# Side-chain replacements in a nanobody against thioredoxin

The target is thioredoxin from Clostridia: MKVINEAEFANEVKDGLVLVDFYADWCGPCKMLSPLLEEINSEDENIKIVKVNVDNSQFLANYFDIKSIPTLVLLKDGQFIHRLTGFRPKSVIKKLISQGK

The starting nanobody, numbered sequentially along its chain, is: QWQLVESGGGLVQAGGSLRLSCTASGFTFSSYNFGWYRQTAGNEREWVAFIRRSGSAKYADSVKGRFTISRDNAKNTVYLQMNSLKPEDTAVYYCATADKRYTFLFDYWGQGTPVTVSS

Predicted starting complex, target first:
């Protein structure tokens, strides 16, 4: 899963169904979430999963009003669909993704 | 097309204040988000603040509590009030407007207004 910055963000999310994982390196629950996202990425060819480190992009964290991590944001063709905060099991994340299909 | 013109930059001593203005034309101003960025020579532009069409504002940590972004939709103008200026605030300041479709994408920029803060 690609870690992207502010400069890359628009091009990475403007087309298709994209799940954005807002995280930080110091975040224990973020580390627990990452393997679940890798499983989903390998199983679902129609979702693109990217990561944003909130410590490296104050603009993106502020733009999406990220108040806690991890936060998953689902975008369709660059438009906000839904978000999910905190650690969640794989089935809940898959349910979030289905809201864009 | 957007036209963005910044003004109000200049030379000021540390601890002083400046107010930057960005006058915009070309589209319906009230429908767009605006931002301020700054740049020193040889570095990438650094985000400073943005203001949504709703008036909601956000700031980079380095300027929080010292800078205030505001908008006047009647005058098609965005302001950046800069107080308690420090030498590290020295930069060229750029106004930018977000794409209407992708409101997180600042794709239209002014020419910039230089700010120098001396000790």
């Amino acid at each position: 899963m690609k870690v992207i910055n502010e400069a890359e963000f628009a091009n990475e999310v403007k087309d298709g169904l994209v799940l954005v994982d807002f995280y930080a390196d110091w975040c224990g629950p973020c580390k627990m979430l990452s393997p679940l996202l890798e499983e989903i990425n390998s199983e679902d060819e129609n979702i693109k999963i990217v990561k944003v480190n909130v410590d490296n992009s104050q603009f993106l964290a502020n733009y999406f009003d990220i108040k806690s991590i991890p936060t998953l944001v689902l975008l369709k063709d660059g438009q906000f669909i839904h978000r999910l905060t905190g650690f969640r099991p794989k089935s809940v994340i898959k349910k979030l993704i289905s809201q864009g299909k | 097309q957007w036209q963005l013109v910044e003004s109000g930059g200049g030379l000021v001593q540390a601890g002083g204040s400046l107010r930057l203005s960005c006058t915009a034309s070309g589209f319906t101003f009230s429908s767009y988000n605006f931002g301020w960025y700054r740049q020193t020579a040889g570095n990438e532009r650094e985000w400073v603040a943005f203001i949504r069409r709703s008036g909601s504002a956000k700031y980079a940590d380095s300027v929080k509590g010292r800078f205030t972004i505001s908008r006047d939709n009647a005058k098609n103008t965005v302001y950046l009030q800069m107080n308690s200026l420090k030498p590290e605030d020295t930069a060229v300041y750029y106004c930018a407007t977000a794409d209407k479709r992708y409101t997180f994408l600042f794709d239209y920029w002014g020419q910039g207004t230089p700010v120098t803060v001396s000790s």

Every verdict on binding here comes from a prediction, and the structures too are computed rather than measured.

## Design 1: F104W/F106L

The starting nanobody is the first template. Its CDR3 residue Phe104 lies against target Phe9, Ala10, Val13, Phe59, Tyr63 and Gly78, with a backbone hydrogen bond to Tyr63, while its Phe106 touches target Phe59. With F104W/F106L, binding is predicted to be weaker. No reliable pose emerges, so contacts cannot show which replacement is responsible, and neither is kept.

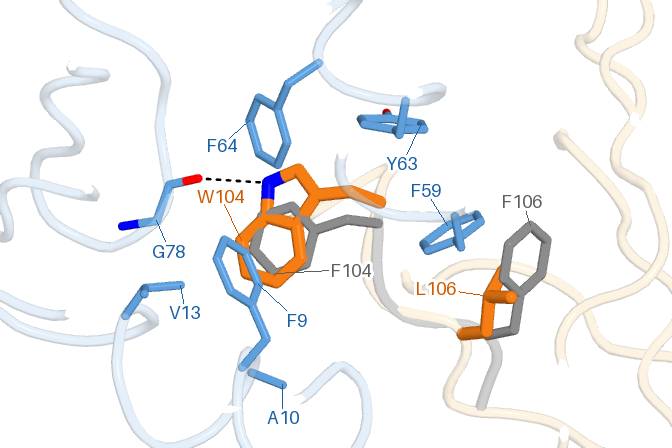
F104W/F106L near target Phe9, Phe59 and Tyr63, with old side chains in gray, new ones in orange and target residues in blue. Here and below, any dashes link polar atoms that lie close in one sampled model; the discussion ignores those that don't recur across predictions.

## Design 2: R53S/F104Y

R53S shortens a CDR2 residue with no lasting target contact, and F104Y adds a hydroxyl to the ring in that largely hydrophobic patch. The calculation favors the pair, which becomes the template.

Binder Ser53 also makes no lasting contact. Binder Tyr104 keeps the packing against target Phe9, Ala10, Val13, Phe59 and Tyr63, reaches Phe64, and trades the hydrogen bond to Tyr63 for one to the Gly78 backbone. Framework Tyr37 now packs against its hydrogen-bond partner, target Glu6. Tyrosine plausibly suits a hydrophobic patch with a polar edge, though this design does not separate the two replacements.

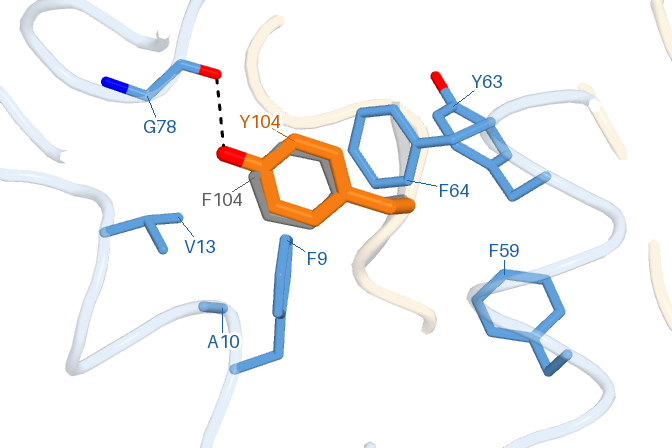
F104Y among target Phe9, Phe59, Tyr63, Phe64 and Gly78.

## Design 3: R52L

R52L replaces a CDR2 arginine that rests on target Tyr63 and hydrogen-bonds to its backbone. Predicted affinity is lower, so arginine stays. Leucine only grazes Tyr63, and its shorter, nonpolar side chain cannot donate a hydrogen bond. That loss probably outweighs new packing between binder Tyr104 and target Gly78.

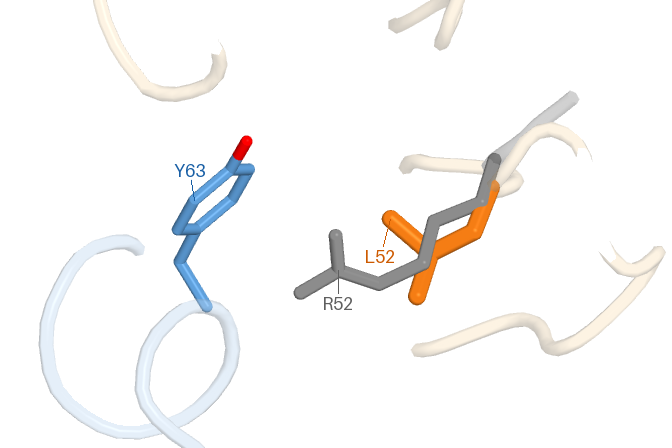
R52L beside target Tyr63.

## Design 4: Y59S

The binder's Tyr59, in CDR2, only brushes target Asn62, and Y59S removes its ring. This is expected to hurt greatly and is not kept. Serine makes no steady target contact, while binder Asn33 and the backbone of binder Thr103 gain hydrogen bonds to target Tyr63. These contacts do not explain the drop. Perhaps the large side chain supports the nanobody's own structure.

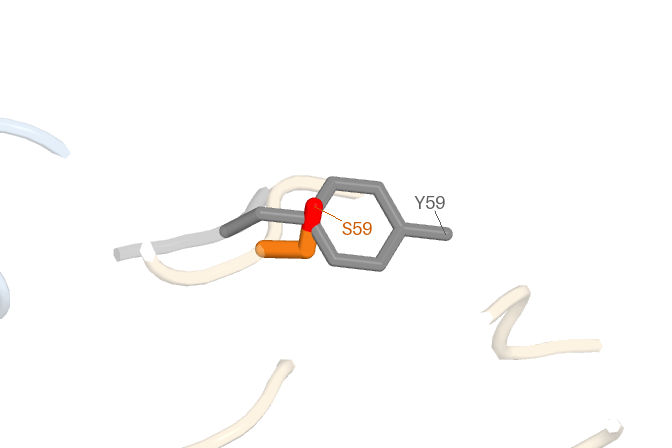
Y59S, with no target residue close enough to be drawn.

## Design 5: K100E/T103P

K100E reverses a CDR3 charge that has no steady target partner. T103P replaces a threonine that both hydrogen-bonds to target Tyr63 and packs against it. Predicted affinity is about the same, and the template stands. Binder Glu100 finds no partner either, and Pro103 keeps the packing without the hydrogen bond. Either that bond matters little or the two replacements offset each other.

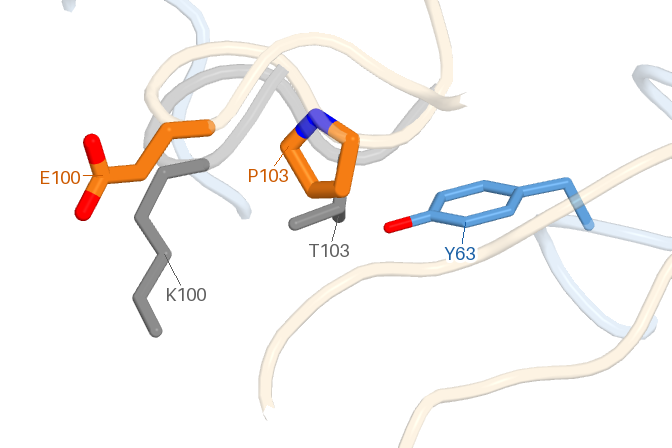
K100E/T103P, shown with target Tyr63.

## Design 6: T103M/Y104L

T103M lengthens the side chain beside target Tyr63, and Y104L removes the ring that spans the hydrophobic patch and bonds to target Gly78. The result is expected to be a much weaker binder and is set aside.

Binder Met103 touches target Tyr63 and Phe64 and forms a backbone hydrogen bond to Tyr63. The leucine, however, reaches only target Phe9, Tyr63 and Phe64, and binder Tyr102 loses target Lys14. An underfilled patch is a likely cause, although methionine may contribute.

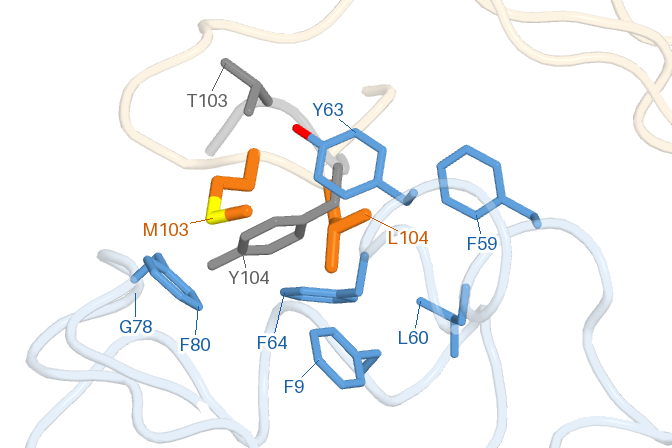
T103M/Y104L near target Phe9, Phe59, Tyr63 and Phe64.

## Design 7: T103F

T103F puts an aromatic ring in place of the threonine bonded to target Tyr63. The calculation disfavors it, so threonine remains. Phenylalanine still packs against Tyr63 and bonds to it through the backbone, and binder Tyr104 gains packing with target Gly78. But binder Tyr37 stops packing against target Glu6, and binder Arg101 loses its backbone hydrogen bond to target Gln79. The added bulk may shift how the nanobody sits.

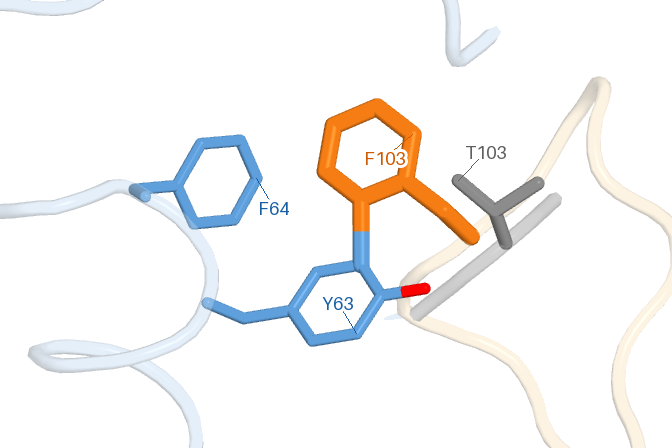
T103F beside target Tyr63 and Phe64.

## Design 8: F50V/Y59G

In CDR2, Phe50 rests against target Phe59, Asn62 and Tyr63, while the binder's Tyr59 skims Asn62. F50V/Y59G removes both rings and is predicted to bind far more weakly, leaving the template unchanged. There is no dependable pose to inspect. Lost packing and a looser backbone at the glycine are both plausible causes.

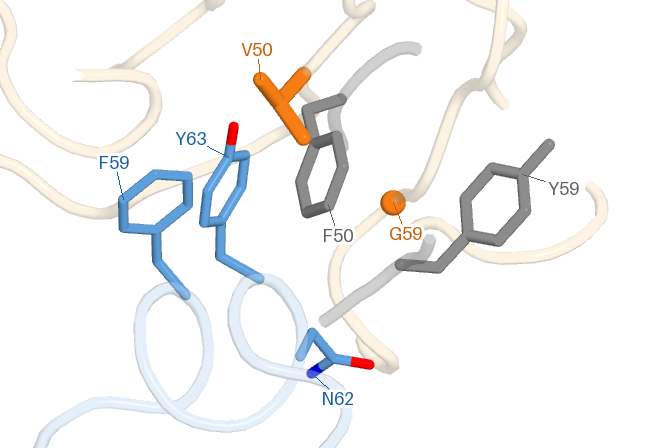
F50V/Y59G with target Phe59, Asn62 and Tyr63.

## Design 9: F50W/R101S

F50W enlarges the ring facing target Phe59, Asn62 and Tyr63, and R101S shortens the CDR3 residue whose backbone bonds to target Gln79. Predicted affinity falls sharply, and the pair is dropped. The complex cannot be modelled with confidence. Tryptophan may crowd the target helix, or serine may alter the loop's shape.

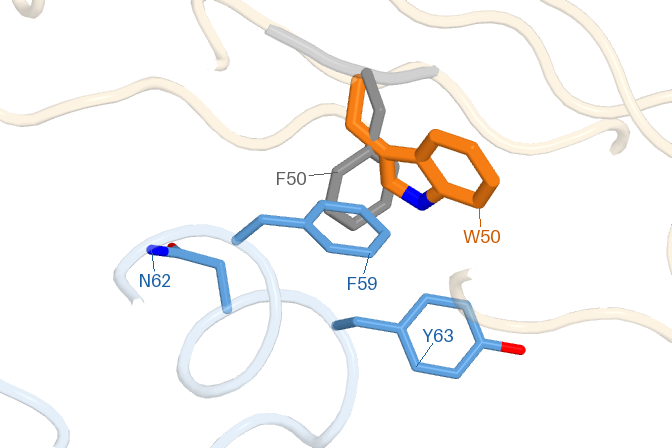
F50W laid onto the template's pose, with target Phe59, Asn62 and Tyr63.

## Design 10: D99N/T103P

D99N neutralizes a CDR3 aspartate with no steady target contact, and T103P again replaces the threonine bonded to target Tyr63. This design is predicted to bind more tightly and becomes the template.

Binder Asn99 makes no steady contact, and Pro103 simply packs against target Tyr63, so the contacts do not explain the gain. Proline may stiffen the loop in a useful shape. Yet it gave no net benefit alongside K100E, which suggests that the accompanying replacement, and perhaps the loop's charge, matters.

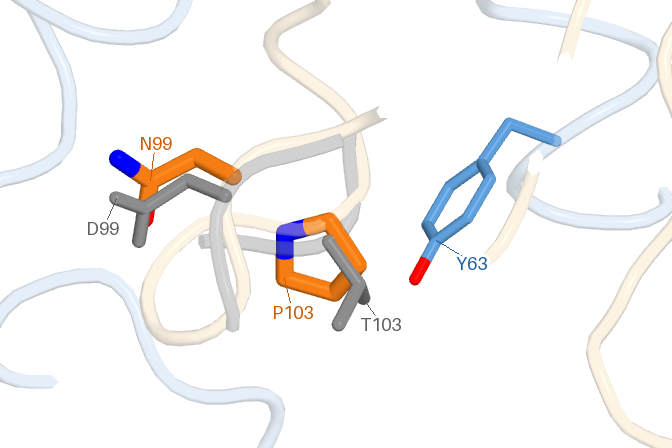
D99N/T103P, shown with target Tyr63.

## Design 11: Y104V

Y104V puts a short, branched side chain in place of the tyrosine that covers the hydrophobic patch and bonds to target Gly78. It is strongly disfavored by the calculation and is not kept. Valine touches only target Phe9 and Tyr63 and makes no hydrogen bond. Hydrophobic character alone appears insufficient without the reach to span the patch.

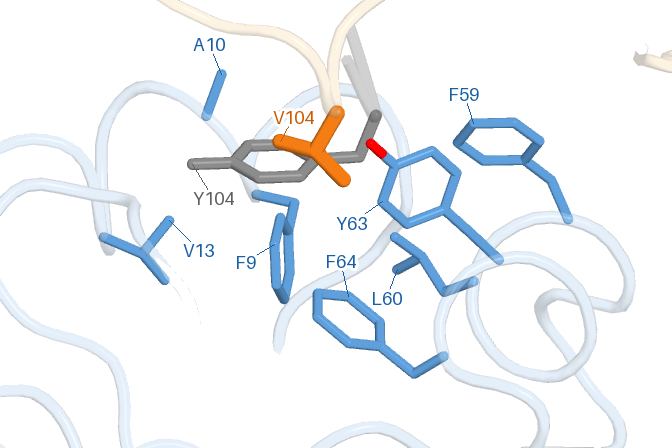
Y104V among target Phe9, Val13, Phe59, Tyr63 and Phe64.

## Design 12: Y59I

Y59I swaps the binder tyrosine that grazes target Asn62 for an aliphatic residue. The calculation is essentially indifferent, so the template keeps tyrosine. Isoleucine lightly touches target Gln58 and Asn62. Set beside the serine result, this suggests that the position needs hydrophobic bulk, with or without a ring.

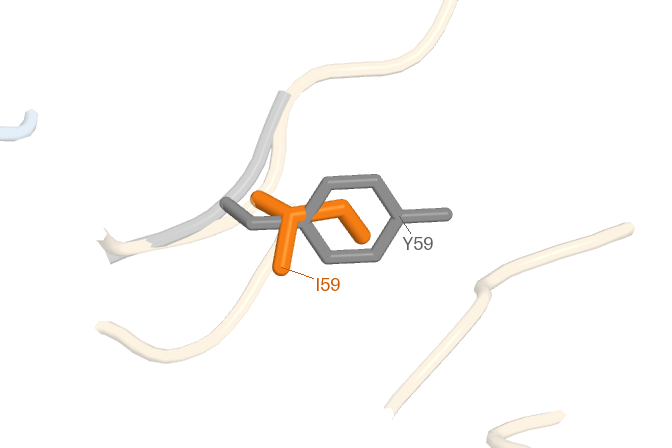
Y59I, with no target residue near enough to appear.

## Design 13: F50H/Y104F

F50H places a smaller, more polar ring where phenylalanine meets target Phe59, Asn62 and Tyr63. Y104F removes the hydroxyl from the residue bonded to target Gly78. Together they are expected to hurt, and neither is kept.

Histidine retains only target Phe59. The new phenylalanine holds target Phe9, Ala10, Val13 and Tyr63 but loses Phe59, Phe64 and the Gly78 bond. Both sites give up contacts, so either could account for the decline.

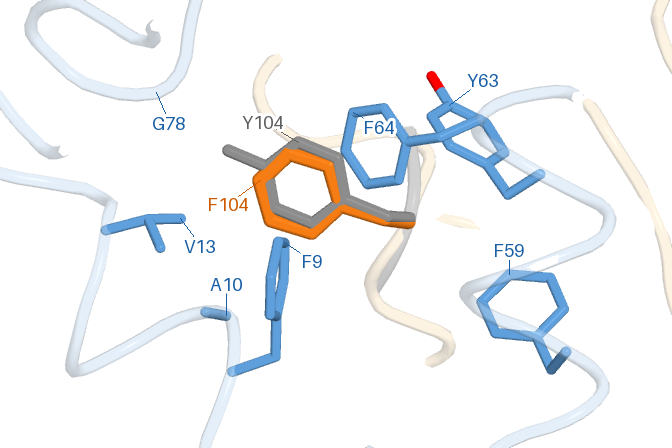
Y104F among target Phe9, Phe59, Tyr63, Phe64 and Gly78.

## Design 14: F50Y

F50Y adds a hydroxyl to the CDR2 ring lying on target Phe59, Asn62 and Tyr63. Predicted affinity is higher, and this becomes the template. Tyrosine keeps Phe59 and Tyr63, no longer packs against Asn62 and shows no new hydrogen bond, so the contacts leave the gain unexplained. It may preserve aromatic packing while offering a more polar edge to water.

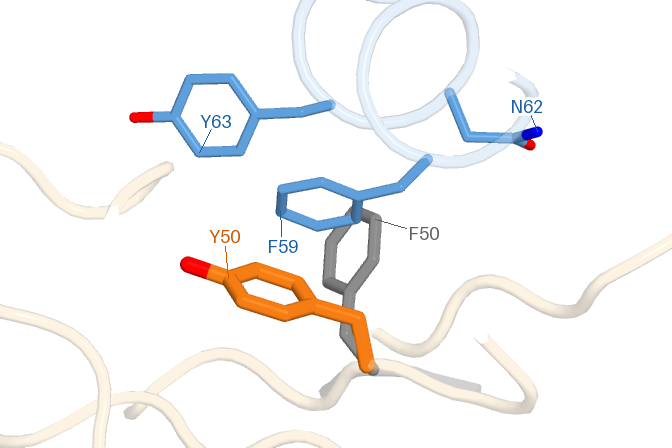
F50Y beside target Phe59, Asn62 and Tyr63.

## Design 15: Y104W/F106Y

Y104W enlarges the ring that fills the hydrophobic patch and bonds to target Gly78, while F106Y adds a hydroxyl to a ring touching target Phe59. The pair is expected to make a far weaker binder and is set aside. Tryptophan covers the same patch and touches Gly78, but without the hydrogen bond. Binder Tyr106 still meets target Phe59. The missing bond or a poorly accommodated hydroxyl could each carry a cost.

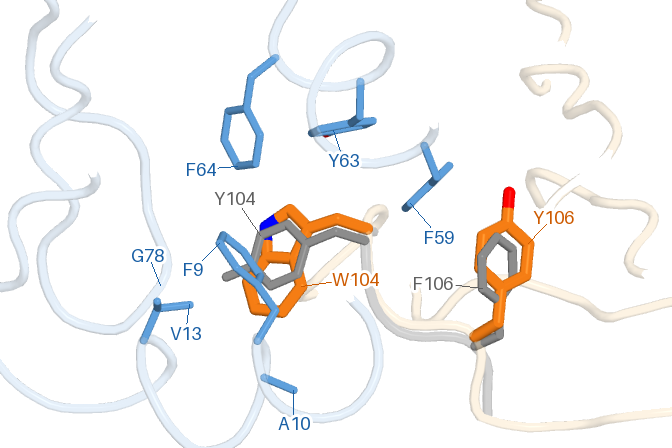
Y104W/F106Y near target Phe9, Phe59, Tyr63 and Gly78.

## Design 16: K58N/F106I

Binder Lys58 lies against target Asn62 and forms a salt bridge with target Asp65, and binder Phe106 rests on target Phe59. K58N/F106I lowers predicted affinity, so the template stands. Asparagine keeps the Asn62 contact but has no charge for the salt bridge, and isoleucine makes no lasting contact. Either loss may matter.

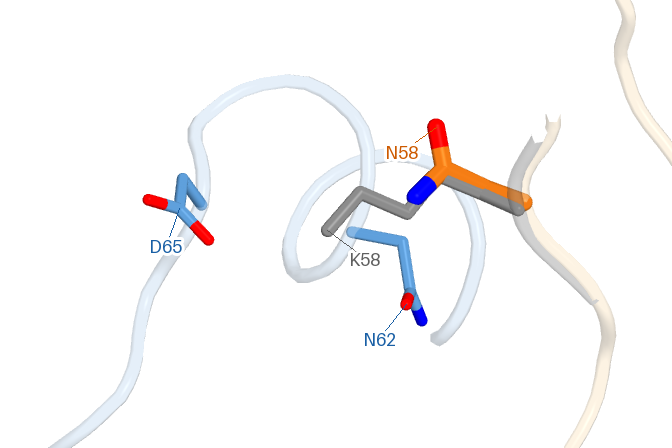
K58N with target Asn62 and Asp65.

## Design 17: Y104W

Here Y104W alone replaces the tyrosine that spans the patch and bonds to target Gly78. It is predicted to bind more weakly, and tyrosine stays. Tryptophan now both touches Gly78 and bonds to its backbone, but loses target Phe59. The larger ring seems to have trouble satisfying the packing and the bond together. The steeper drop in design 15 suggests that F106Y added its own penalty there.

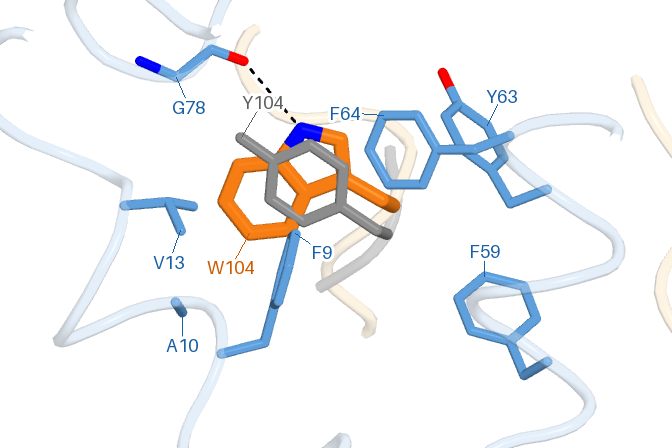
Y104W among target Phe9, Phe59, Tyr63, Phe64 and Gly78.

## Design 18: Y104R

Y104R brings a flexible, charged side chain to the site where tyrosine meets target Phe9, Val13, Phe59 and their neighbors. The calculation strongly disfavors it, and it is not kept. No convincing pose is found. Burying a charge among hydrophobic residues is probably costly, as is giving up the ring.

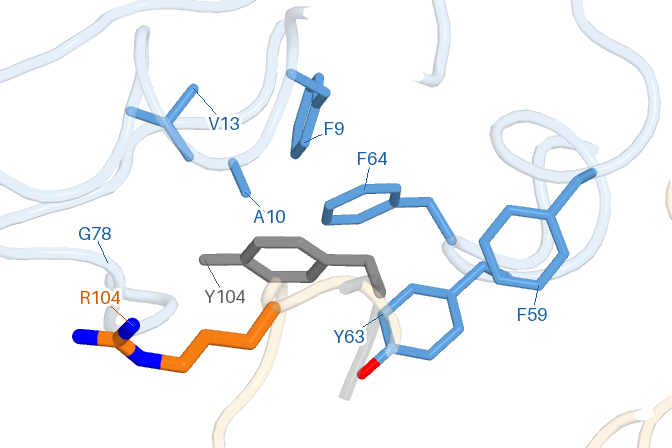
Y104R with target Phe9, Val13, Phe59, Tyr63 and Phe64.

## Design 19: R52W/P103I

Binder Arg52 and Pro103 both lie against target Tyr63, and the arginine also bonds to its backbone. R52W/P103I is expected to hurt severely, so both original residues remain. The pose is too uncertain to read. Tryptophan may fail to reproduce arginine's bond, and isoleucine lacks proline's backbone constraint, but their effects cannot be separated.

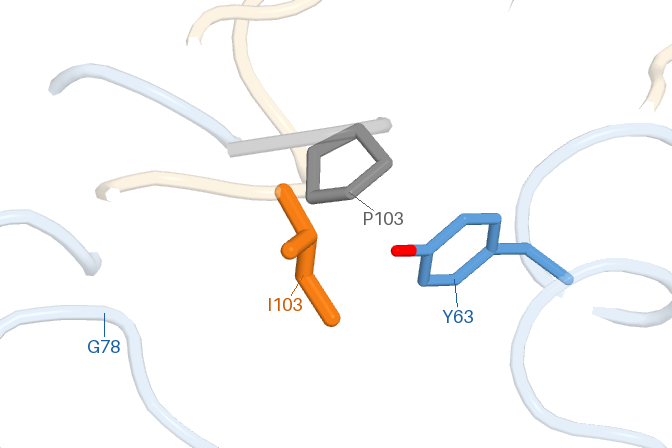
P103I near target Tyr63 and Gly78.

## What this target wants from a binder

The best design overall is design 14, which carries F50Y/R53S/D99N/T103P/F104Y and is predicted to bind far more tightly than the start, with a confidently modelled interface.

Its sequence is: QWQLVESGGGLVQAGGSLRLSCTASGFTFSSYNFGWYRQTAGNEREWVAYIRSSGSAKYADSVKGRFTISRDNAKNTVYLQMNSLKPEDTAVYYCATANKRYPYLFDYWGQGTPVTVSS

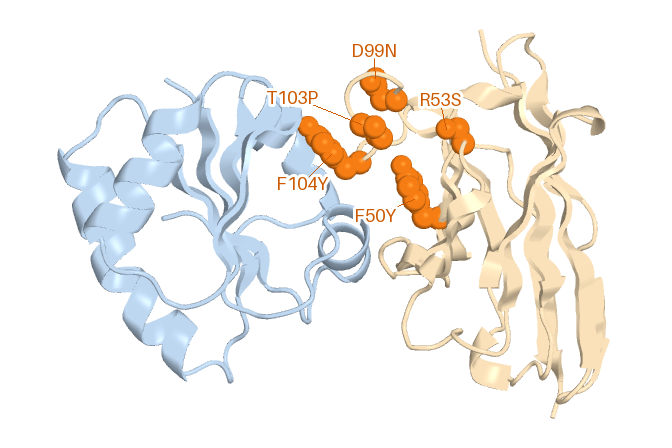
The final complex, with the target in pale blue, the binder in pale orange and side chains that differ from the start as orange spheres.

The predictions favor a binder that covers the target's helical patch of Phe9, Ala10, Val13, Phe59, Tyr63 and Phe64 with aromatic rings of the right size. Tyrosine is preferred at binder position 104, where it spans the patch and bonds to the backbone of target Gly78. Tyrosine is also preferred at binder position 50, and no design that replaces binder Phe106 is favored.

Around this core, the predictions favor binder Arg52 for its bond to target Tyr63, a compact residue at position 103 (best as proline together with Asn99), and hydrophobic bulk at binder position 59 despite its minimal contact. The salt bridge from binder Lys58 to target Asp65 looks worth keeping, though it is never tested alone. Binder Tyr37, Trp47, Asp61, Arg101, Tyr102 and Leu105 complete the modelled interface.

On the binder, the calculations argue against small, charged or oversized side chains at 104, leucine at 52, a large ring at 103 and very small residues at 59. Valine, histidine and tryptophan at 50 are also disfavored, although each is seen only alongside another replacement.